# A nanobody against a Pedobacter response regulator

The surface we are looking at is a stretch of helix and loop, with exposed hydrophobic side chains bordered by charged ones. It belongs to a response regulator transcription factor from Pedobacter boryungensis, possibly just one domain, and our binder was a nanobody. Every structure and outcome here was computed, and none came from an assay.

Target: MMKKSIYVLEDEAVLRELFTYLLSQDGFQVSAYPNATTFHAALGQHDLPDMMLLDVCLPDGNGADICKELKSHKQTKDIPILIMSATDDLLSIKIESSADDHLEKPFDIDTFKEKTRKLASMTVRL

Starting nanobody: QVQLVESGGGLVQAGGSLRLSCAASGSISSAMAMGWYRQAPGKQRELVAAITNSDDIYYADSVKGRFTLSRDNAKNTVYLQMNSLKPEDTAVYYCNVAYSREYWGQGTQVTVSS

Predicted complex (target, then binder):
């Protein structure tokens, strides 16, 4: 059985490391990126992931804008995307970016696991 | 702003034990995760042990079976019980608590002599 792959875009090193551990324990193949630049380079160089986890606030960009752009392209629009941020407006941001789901920081880790598992089960490859 | 105060470090002979404590100025029940990192001279900081708000516990392979992480939400304190210490455990140990952003303590030195 091939593992499902996930790209994680999170600029805080501790959280990025923790998410990598938790997702790997759940059977994902995880590729984690600290900024928008390295994330975009990976999308251009490698096979696309089965899902993505994007932090909205990034040192060199905005994860919601990245999500919106990914959802506008035929090759990436069907990849499930979970966005996360500390902002009070995250639901509005999720709607405007066309993200598949959202998590407001700080969140319950059980909720994180439930949402990532749910989105992974919805992955459609053509 | 959250402040973290580590204590319990020191000098110990190999095979000995130490108990580290990290007291937080705010409630740790609202944190996503908390734990301990360490940094030895000339090395990158590494995750030693972490516990999530759903009680998942991570231990680095190098400490598994020797270190035990626990927390007391009523005291807003995280503990690291370190048994069977080895010279390679010598490092500065840092407490970390992740709310919407992460907070770090100032570190406590652990030195294990042979």
């Amino acid at each position: 059985m091939m593992k499902k792959s996930i790209y994680v875009l999170e600029d805080e090193a501790v959280l990025r490391e923790l998410f990598t551990y938790l997702l790997s324990q759940d059977g994902f193949q995880v590729s984690a990126y600290p900024n928008a630049t390295t994330f975009h380079a990976a999308l251009g160089q490698h096979d696309l992931p089965d899902m993505m986890l994007l932090d909205v606030c990034l040192p060199d960009g905005n994860g919601a804008d990245i999500c919106k752009e990914l959802k506008s392209h035929k090759q990436t629009k069907d990849i499930p995307i979970l966005i996360m941020s500390a902002t009070d407006d995250l639901l509005s941001i999720k709607i405007e970016s066309s993200a598949d789901d959202h998590l407001e920081k700080p969140f319950d880790i059980d909720t994180f696991k439930e949402k990532t598992r749910k989105l992974a089960s919805m992955t459609v490859r053509l | 702003q959250v402040q973290l105060v580590e204590s319990g470090g020191g000098l110990v002979q190999a095979g000995g034990s130490l108990r580290l404590s990290c007291a937080a100025s705010g409630s740790i029940s609202s944190a996503m995760a908390m734990g301990w990192y360490r940094q030895a001279p000339g090395k990158q900081r590494e995750l030693v042990a972490a516990i999530t708000n759903s009680d998942d516990i991570y231990y680095a392979d190098s400490v598994k079976g020797r270190f035990t992480l626990s927390r007391d939400n009523a005291k807003n304190t995280v503990y690291l019980q370190m048994n069977s210490l080895k010279p390679e455990d010598t490092a500065v140990y840092y407490c970390n608590v992740a709310y919407s952003r992460e907070y770090w303590g100032q570190g406590t030195q652990v030195t294990v002599s042979s």

Numbering runs sequentially along each chain, without an antibody scheme. At the start, the binder's CDR2 lay against target Tyr21, Leu22 and the stretch from Phe107 to Lys113. CDR1 met Leu15, Leu18, Pro106 and Phe107, while CDR3 and the framework surrounded Val14.

A script chose the swaps, and each mutant was compared with the current lead, initially this starting design. Swapped residues are always the binder's, and their partners the target's.

## Asn53 to Tyr, Tyr58 to Gly

In CDR2, Asn53 hydrogen-bonded to the backbone of Phe107 and Ile109, and Tyr58 rested on Tyr21. Together, the swaps severely compromised predicted affinity. No reliable pose emerged, perhaps because both a polar anchor and a packing ring had gone.

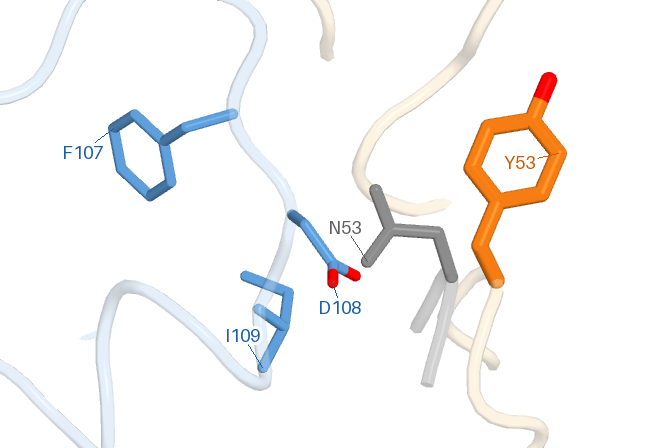
Asn53 to Tyr, overlaid on the lead's pose near Phe107 and Ile109, with the old side chain gray, the new orange and the target blue. Throughout, dashed lines are the polar contacts of just the one model drawn; some don't hold up in repeat predictions, and the text doesn't count them.

## Ser30 to Lys, Met32 to Ile, Asp56 to Pro, Arg101 to Thr

Ser30 grazed Pro106, Met32 lay against Leu15, Pro106 and Phe107, Asp56 paired with Lys113, and Arg101 brushed Glu12. These swaps strongly disfavored modelled binding. The pose became uncertain; proline cannot form a salt bridge, which may have contributed.

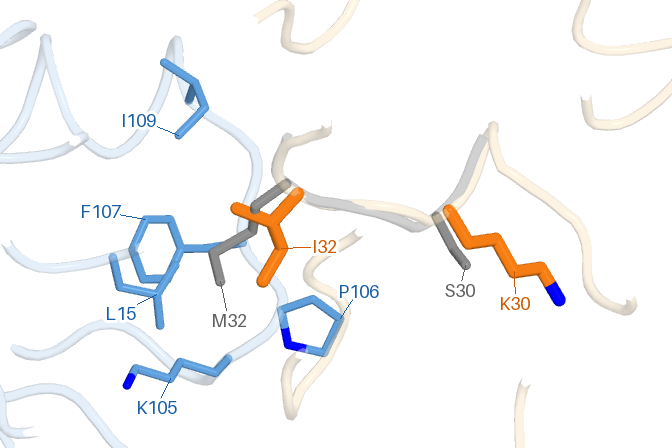
Met32 to Ile and Ser30 to Lys, overlaid near Leu15, Pro106 and Phe107.

## Ala33 to Gln, Ser54 to Val, Asn96 to Ser, Glu102 to Ala

Ala33 touched Leu18, Ser54 hydrogen-bonded to Asp110, and Asn96 and Glu102 met Val14. The target was predicted to find this mutant a far looser partner. Without a dependable pose, no single swap could be blamed.

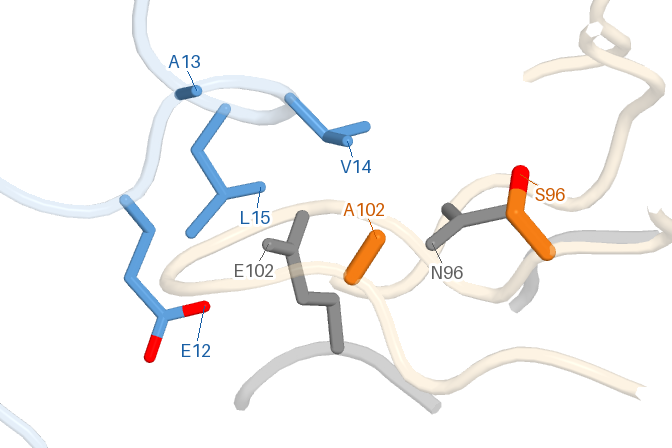
Glu102 to Ala and Asn96 to Ser, overlaid near Glu12 and Val14.

## Asn53 to Ile, Tyr58 to Arg

Here again were the residues meeting the Phe107 and Ile109 backbone and the Tyr21 ring. Predicted binding afterward was sharply reduced. The complex could not be placed reliably, possibly because isoleucine's side chain offers no hydrogen bonds.

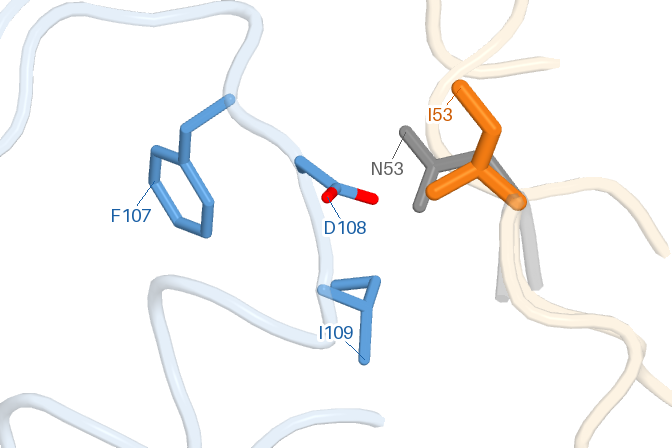
Asn53 to Ile, overlaid near Phe107, Asp108 and Ile109.

## Ser30 to Thr, Asn53 to Pro, Ser54 to Arg, Arg101 to Asn

Ser30 and Arg101 were peripheral, while Asn53 and Ser54 bonded to the stretch from Phe107 to Asp110. This mutant was classed as strongly affinity-reducing in the predictions. No convincing pose remained; proline beside a bulky arginine might have distorted CDR2.

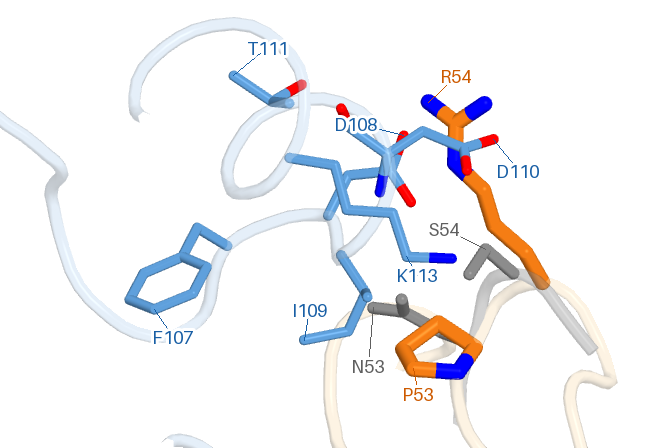
Ser54 to Arg and Asn53 to Pro, overlaid near Phe107, Ile109 and Asp110.

## Met32 to Ile, Asp56 to Glu

Met32 covered Leu15, Pro106 and Phe107, and Asp56 paired with Lys113 but sat near the like-charged Asp110. The swaps gave a plainly lower predicted affinity. Yet Ile32 kept those partners and added Ile109, and Glu56 kept the salt bridge while escaping Asp110. The contacts did not explain the loss.

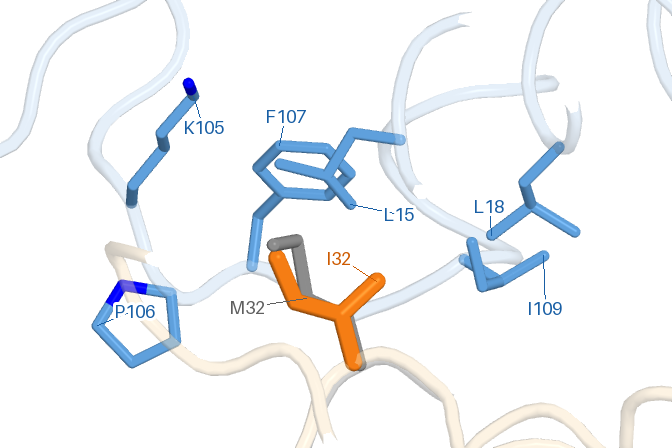
Met32 to Ile beside Leu15, Pro106, Phe107 and Ile109.

## Ser54 to Gln, Ser100 to Thr

Ser54 touched Ile109 and bonded to Asp110, while Ser100, in CDR3, leaned on Lys105. This pair heavily disfavored computed binding. The pose was unreliable; glutamine may have been too long for position 54.

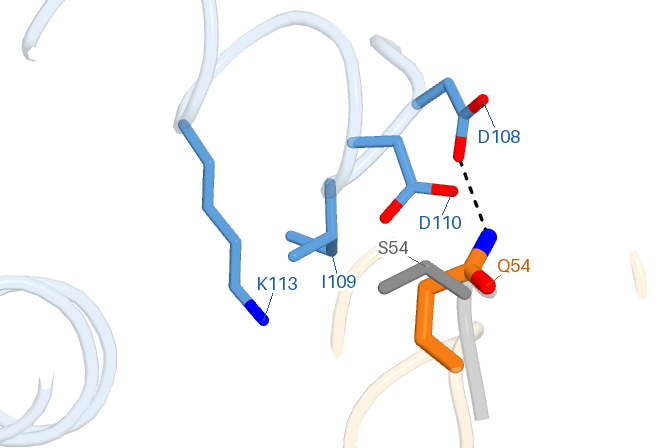
Ser54 to Gln near Ile109 and Asp110.

## Ser100 to Pro, Arg101 to Gln

These CDR3 neighbors met Lys105 and, faintly, Glu12. With both swaps engineered in, the target was expected to find a much looser partner. No trustworthy pose appeared, perhaps because proline constrained the loop.

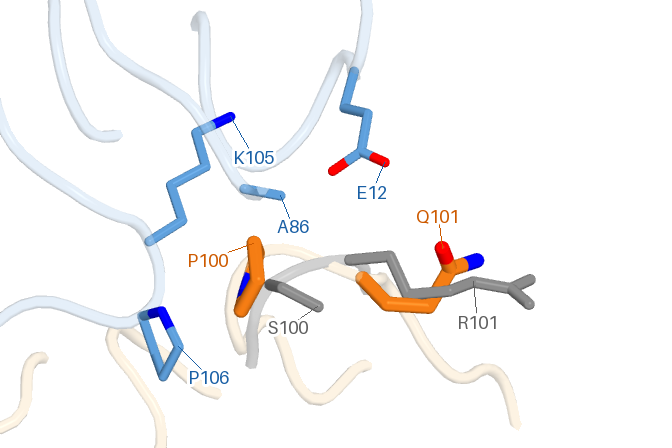
Ser100 to Pro and Arg101 to Gln near Glu12 and Lys105.

## Ala33 to Met, Asp56 to Leu

Ala33 sat against Leu18, and Asp56 held Lys113. Modelled binding afterward fell steeply. The placement became doubtful, and either crowding at Leu18 or the missing negative charge could have been responsible.

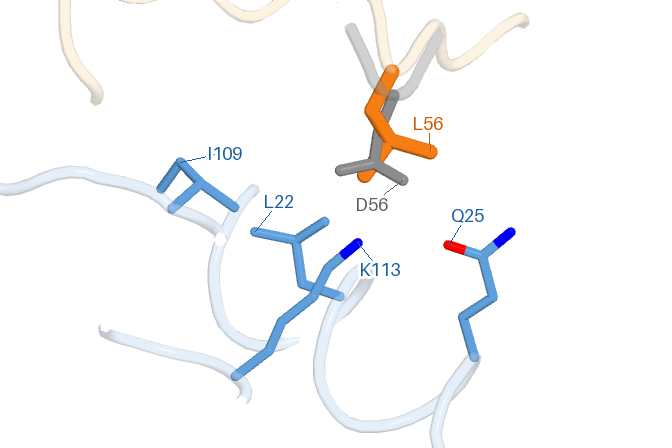
Asp56 to Leu, overlaid near Leu22, Ile109 and Lys113.

## Met32 to Tyr, Thr52 to Phe, Tyr99 to Gly, Ser100 to Asp

Met32 and Tyr99 both reached Pro106, the latter only just; Thr52 met Leu22 and Ile109, and Ser100 met Lys105. The predictions classed this mutant as severely affinity-reducing. It had no dependable pose, and the new rings may have overfilled the hydrophobic patch.

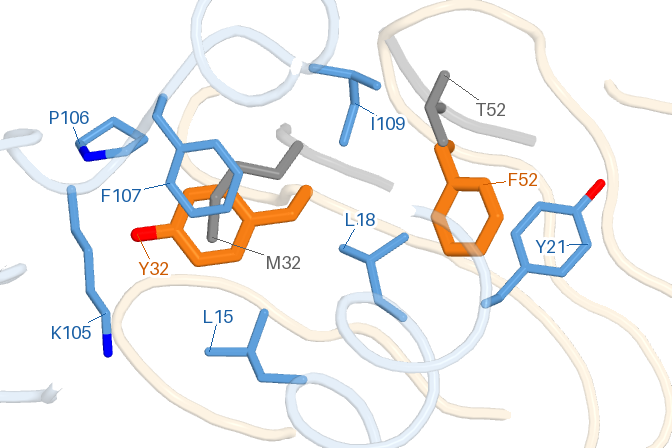
Met32 to Tyr and Thr52 to Phe near Leu15, Leu18, Phe107 and Ile109.

## Thr52 to Ile, Asp56 to Gly, Ala98 to Gln, Glu102 to Asp

Thr52 touched Leu22 and Ile109, Asp56 paired with Lys113, Ala98 skimmed Leu15, and Glu102 lay by Glu12 and Val14. Introduced together, the swaps badly compromised predicted affinity. The pose was unresolved; plausible costs were the missing acid at 56 and polar glutamine beside Leu15.

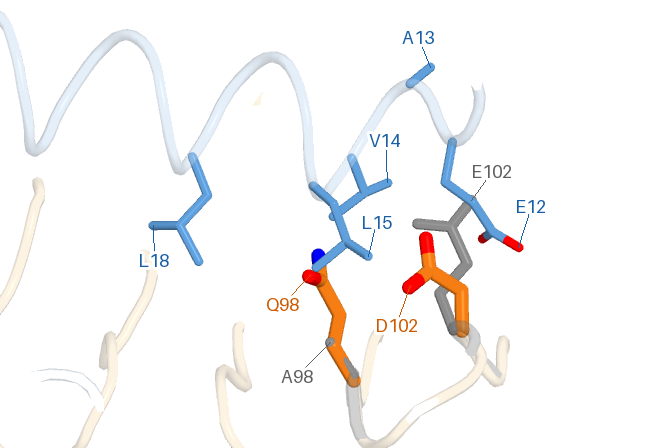
Glu102 to Asp and Ala98 to Gln, overlaid near Glu12, Val14 and Leu15.

## Tyr58 to Ile, Ala98 to Val

Tyr58 rested on Tyr21, and Ala98 scarcely reached Leu15. These swaps plainly favored modelled binding, and the mutant became the current lead. Ile58 kept the Tyr21 contact, while Val98 settled against both Val14 and Leu15. Valine probably filled a hydrophobic gap, although neither swap was tested alone.

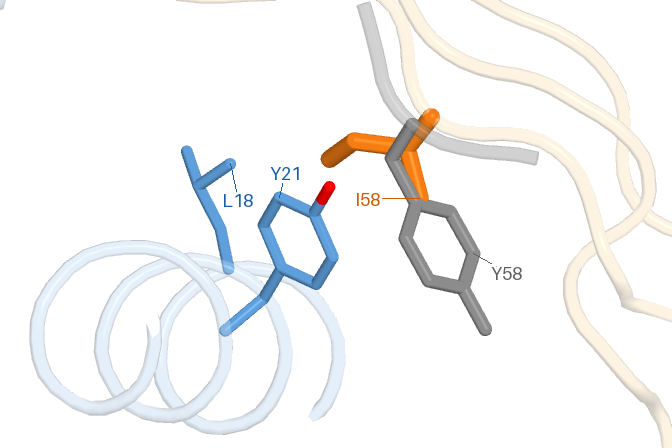
Tyr58 to Ile beside Leu18 and Tyr21.

## Asn53 to Asp, Ser54 to Lys, Ile58 to Ala, Tyr99 to Leu

In the current lead, Asn53 bonded to the target's backbone, Ser54 bonded to Asp108 and Asp110, Ile58 met Tyr21, and Tyr99 grazed Pro106. The target was predicted to hold this mutant far more loosely. No reliable pose survived; aspartate lacks asparagine's side-chain hydrogen-bond donor, and alanine may have fallen short of Tyr21.

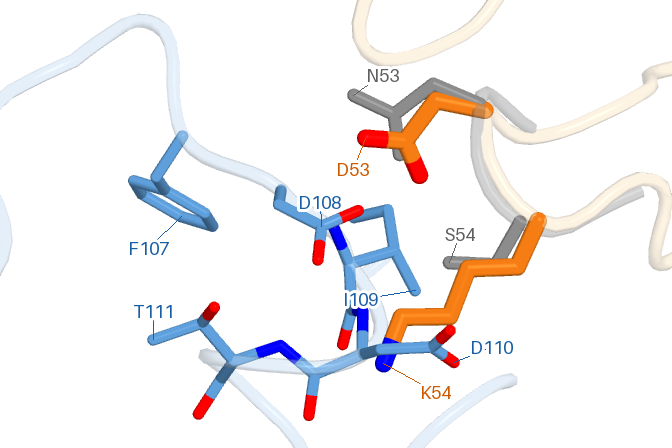
Ser54 to Lys and Asn53 to Asp, overlaid near Phe107, Asp108 and Asp110.

## Ser30 to Arg, Ser54 to Asn, Asp56 to Glu, Glu102 to Ala

Ser30 brushed Pro106, Ser54 bonded to Asp108 and Asp110, Asp56 paired with Lys113, and Glu102 pressed against Val14 and the like-charged Glu12. Predicted binding afterward was plainly improved, making this the current lead.

Arg30 stayed peripheral. Asn54 bonded to Asp110 but not Asp108, Glu56 kept the salt bridge, and Thr52 lost touch with Ile109. Ala102 kept its packing without the repulsion from Glu12, a plausible source of the gain. Notice, though, that both Ala102 and Glu56 had appeared in poorer mutants, so their company mattered.

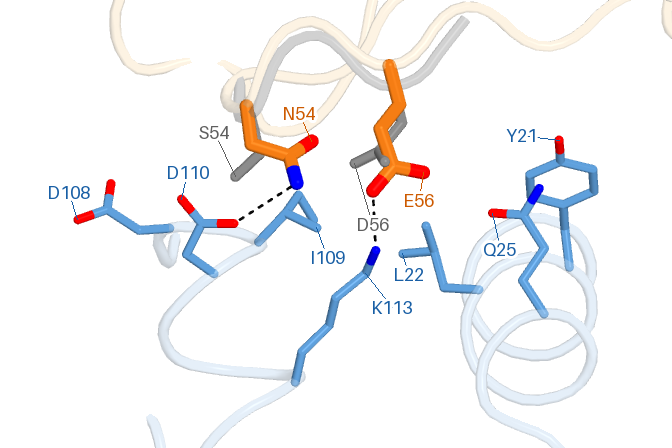
Ser54 to Asn and Asp56 to Glu beside Ile109, Asp110 and Lys113.

## Asn54 to Gln, Ile58 to Pro, Tyr99 to Phe, Ala102 to Gly

Asn54 bonded to Asp110, Ile58 met Tyr21, Tyr99 skimmed Pro106, and Ala102 touched Glu12 and Val14. The computed classification was strongly affinity-reducing. The pose was uncertain, as with the earlier glutamine at 54, though proline could also have disturbed the strand at 58.

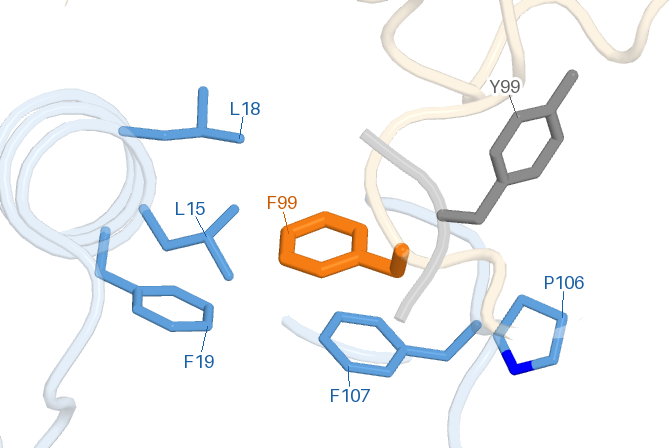
Tyr99 to Phe near Leu15, Pro106 and Phe107.

## Asn53 to Val, Ala102 to Tyr

Asn53 held the backbone of Phe107 and Ile109, and Ala102 fitted beside Glu12 and Val14. The pair left predicted affinity greatly compromised. No credible pose was found; valine's side chain cannot hydrogen-bond, and tyrosine may have been too bulky.

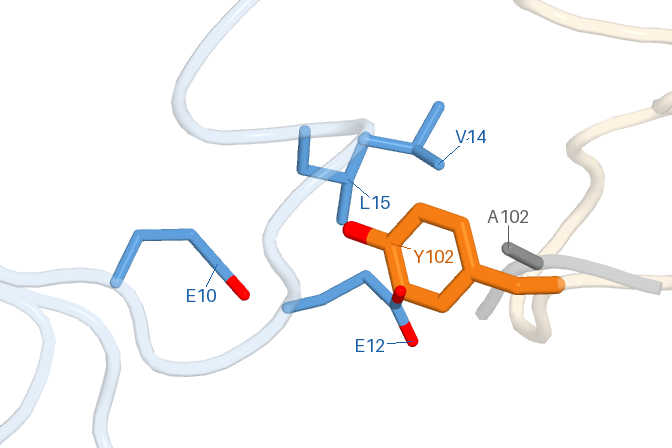
Ala102 to Tyr, overlaid near Glu12 and Val14.

## Arg30 to Trp, Asn53 to Tyr, Tyr99 to Met, Ala102 to Tyr

Arg30 and Tyr99 grazed Pro106, Asn53 bonded to the neighboring backbone, and Ala102 met Glu12 and Val14. These swaps strongly disfavored predicted binding. As with every mutant that replaced Asn53, the pose was unreliable, although that position was never changed alone.

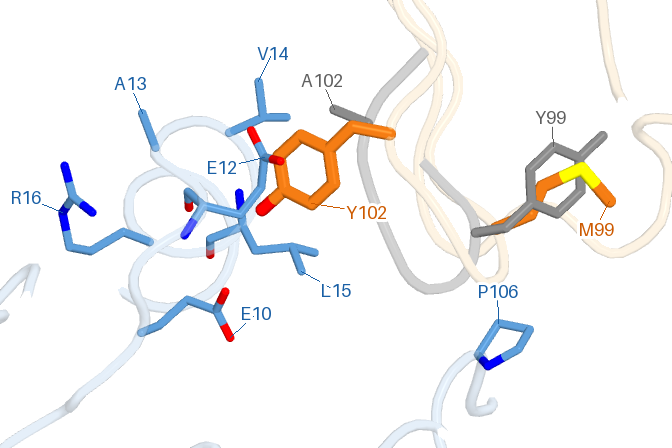
Ala102 to Tyr and Tyr99 to Met, overlaid near Glu12, Val14 and Pro106.

## Ile58 to Phe, Ser100 to Asn

Ile58 lay on Tyr21 and Ser100 on Lys105. The target was expected to find this an essentially unchanged partner, so the current lead stayed. Phe58 kept Tyr21, Asn100 added Ala86, and Ala33 and Thr52 regained Leu18 and Ile109. However, Asn96 and Val98 slipped off Val14, so gains and losses may have cancelled.

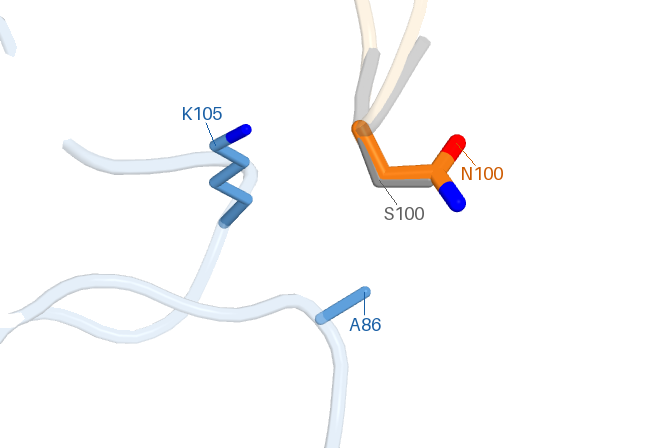
Ser100 to Asn beside Ala86 and Lys105.

## What this target wants

The best design carried Arg30, Asn54, Glu56, Ile58, Val98 and Ala102. Its interface was confidently modelled, and its predicted binding was far better than at the start.

Final nanobody: QVQLVESGGGLVQAGGSLRLSCAASGSISRAMAMGWYRQAPGKQRELVAAITNNDEIIYADSVKGRFTLSRDNAKNTVYLQMNSLKPEDTAVYYCNVVYSRAYWGQGTQVTVSS

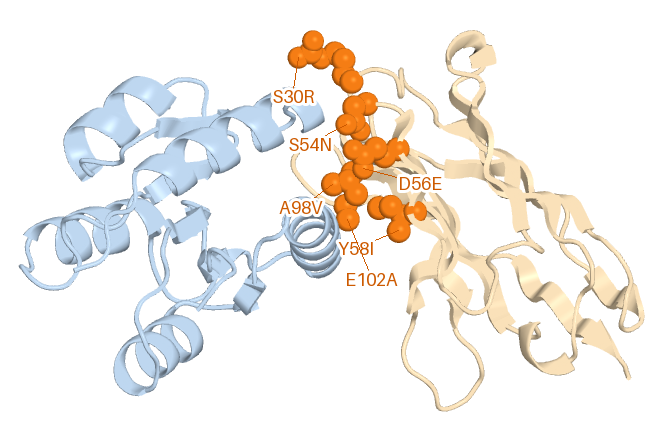
The final complex, with the target pale blue, the binder pale orange and side chains that differ from the start as orange spheres.

So what did the predictions favor? Since swaps always came in groups, these preferences are inferences. In CDR2, they favored Asn53 against the backbone of Phe107 and Ile109, a compact hydrogen-bonding residue at 54 for Asp110, an acid at 56 for Lys113, and a sizeable hydrophobic or aromatic side chain at 58 for Tyr21.

Elsewhere, they favored Met32 over Leu15, Pro106 and Phe107, valine at 98 against Val14 and Leu15, and serine or asparagine at 100 by Lys105. Small, uncharged alanine suited position 102 beside Glu12, while the binder's Tyr37, Asn96 and Trp104 completed the packing around Val14.

The predictions argued against replacing Asn53, putting long side chains at 54, removing the charge at 56, adding bulk at 33, 52 or 102, and introducing proline at the interface.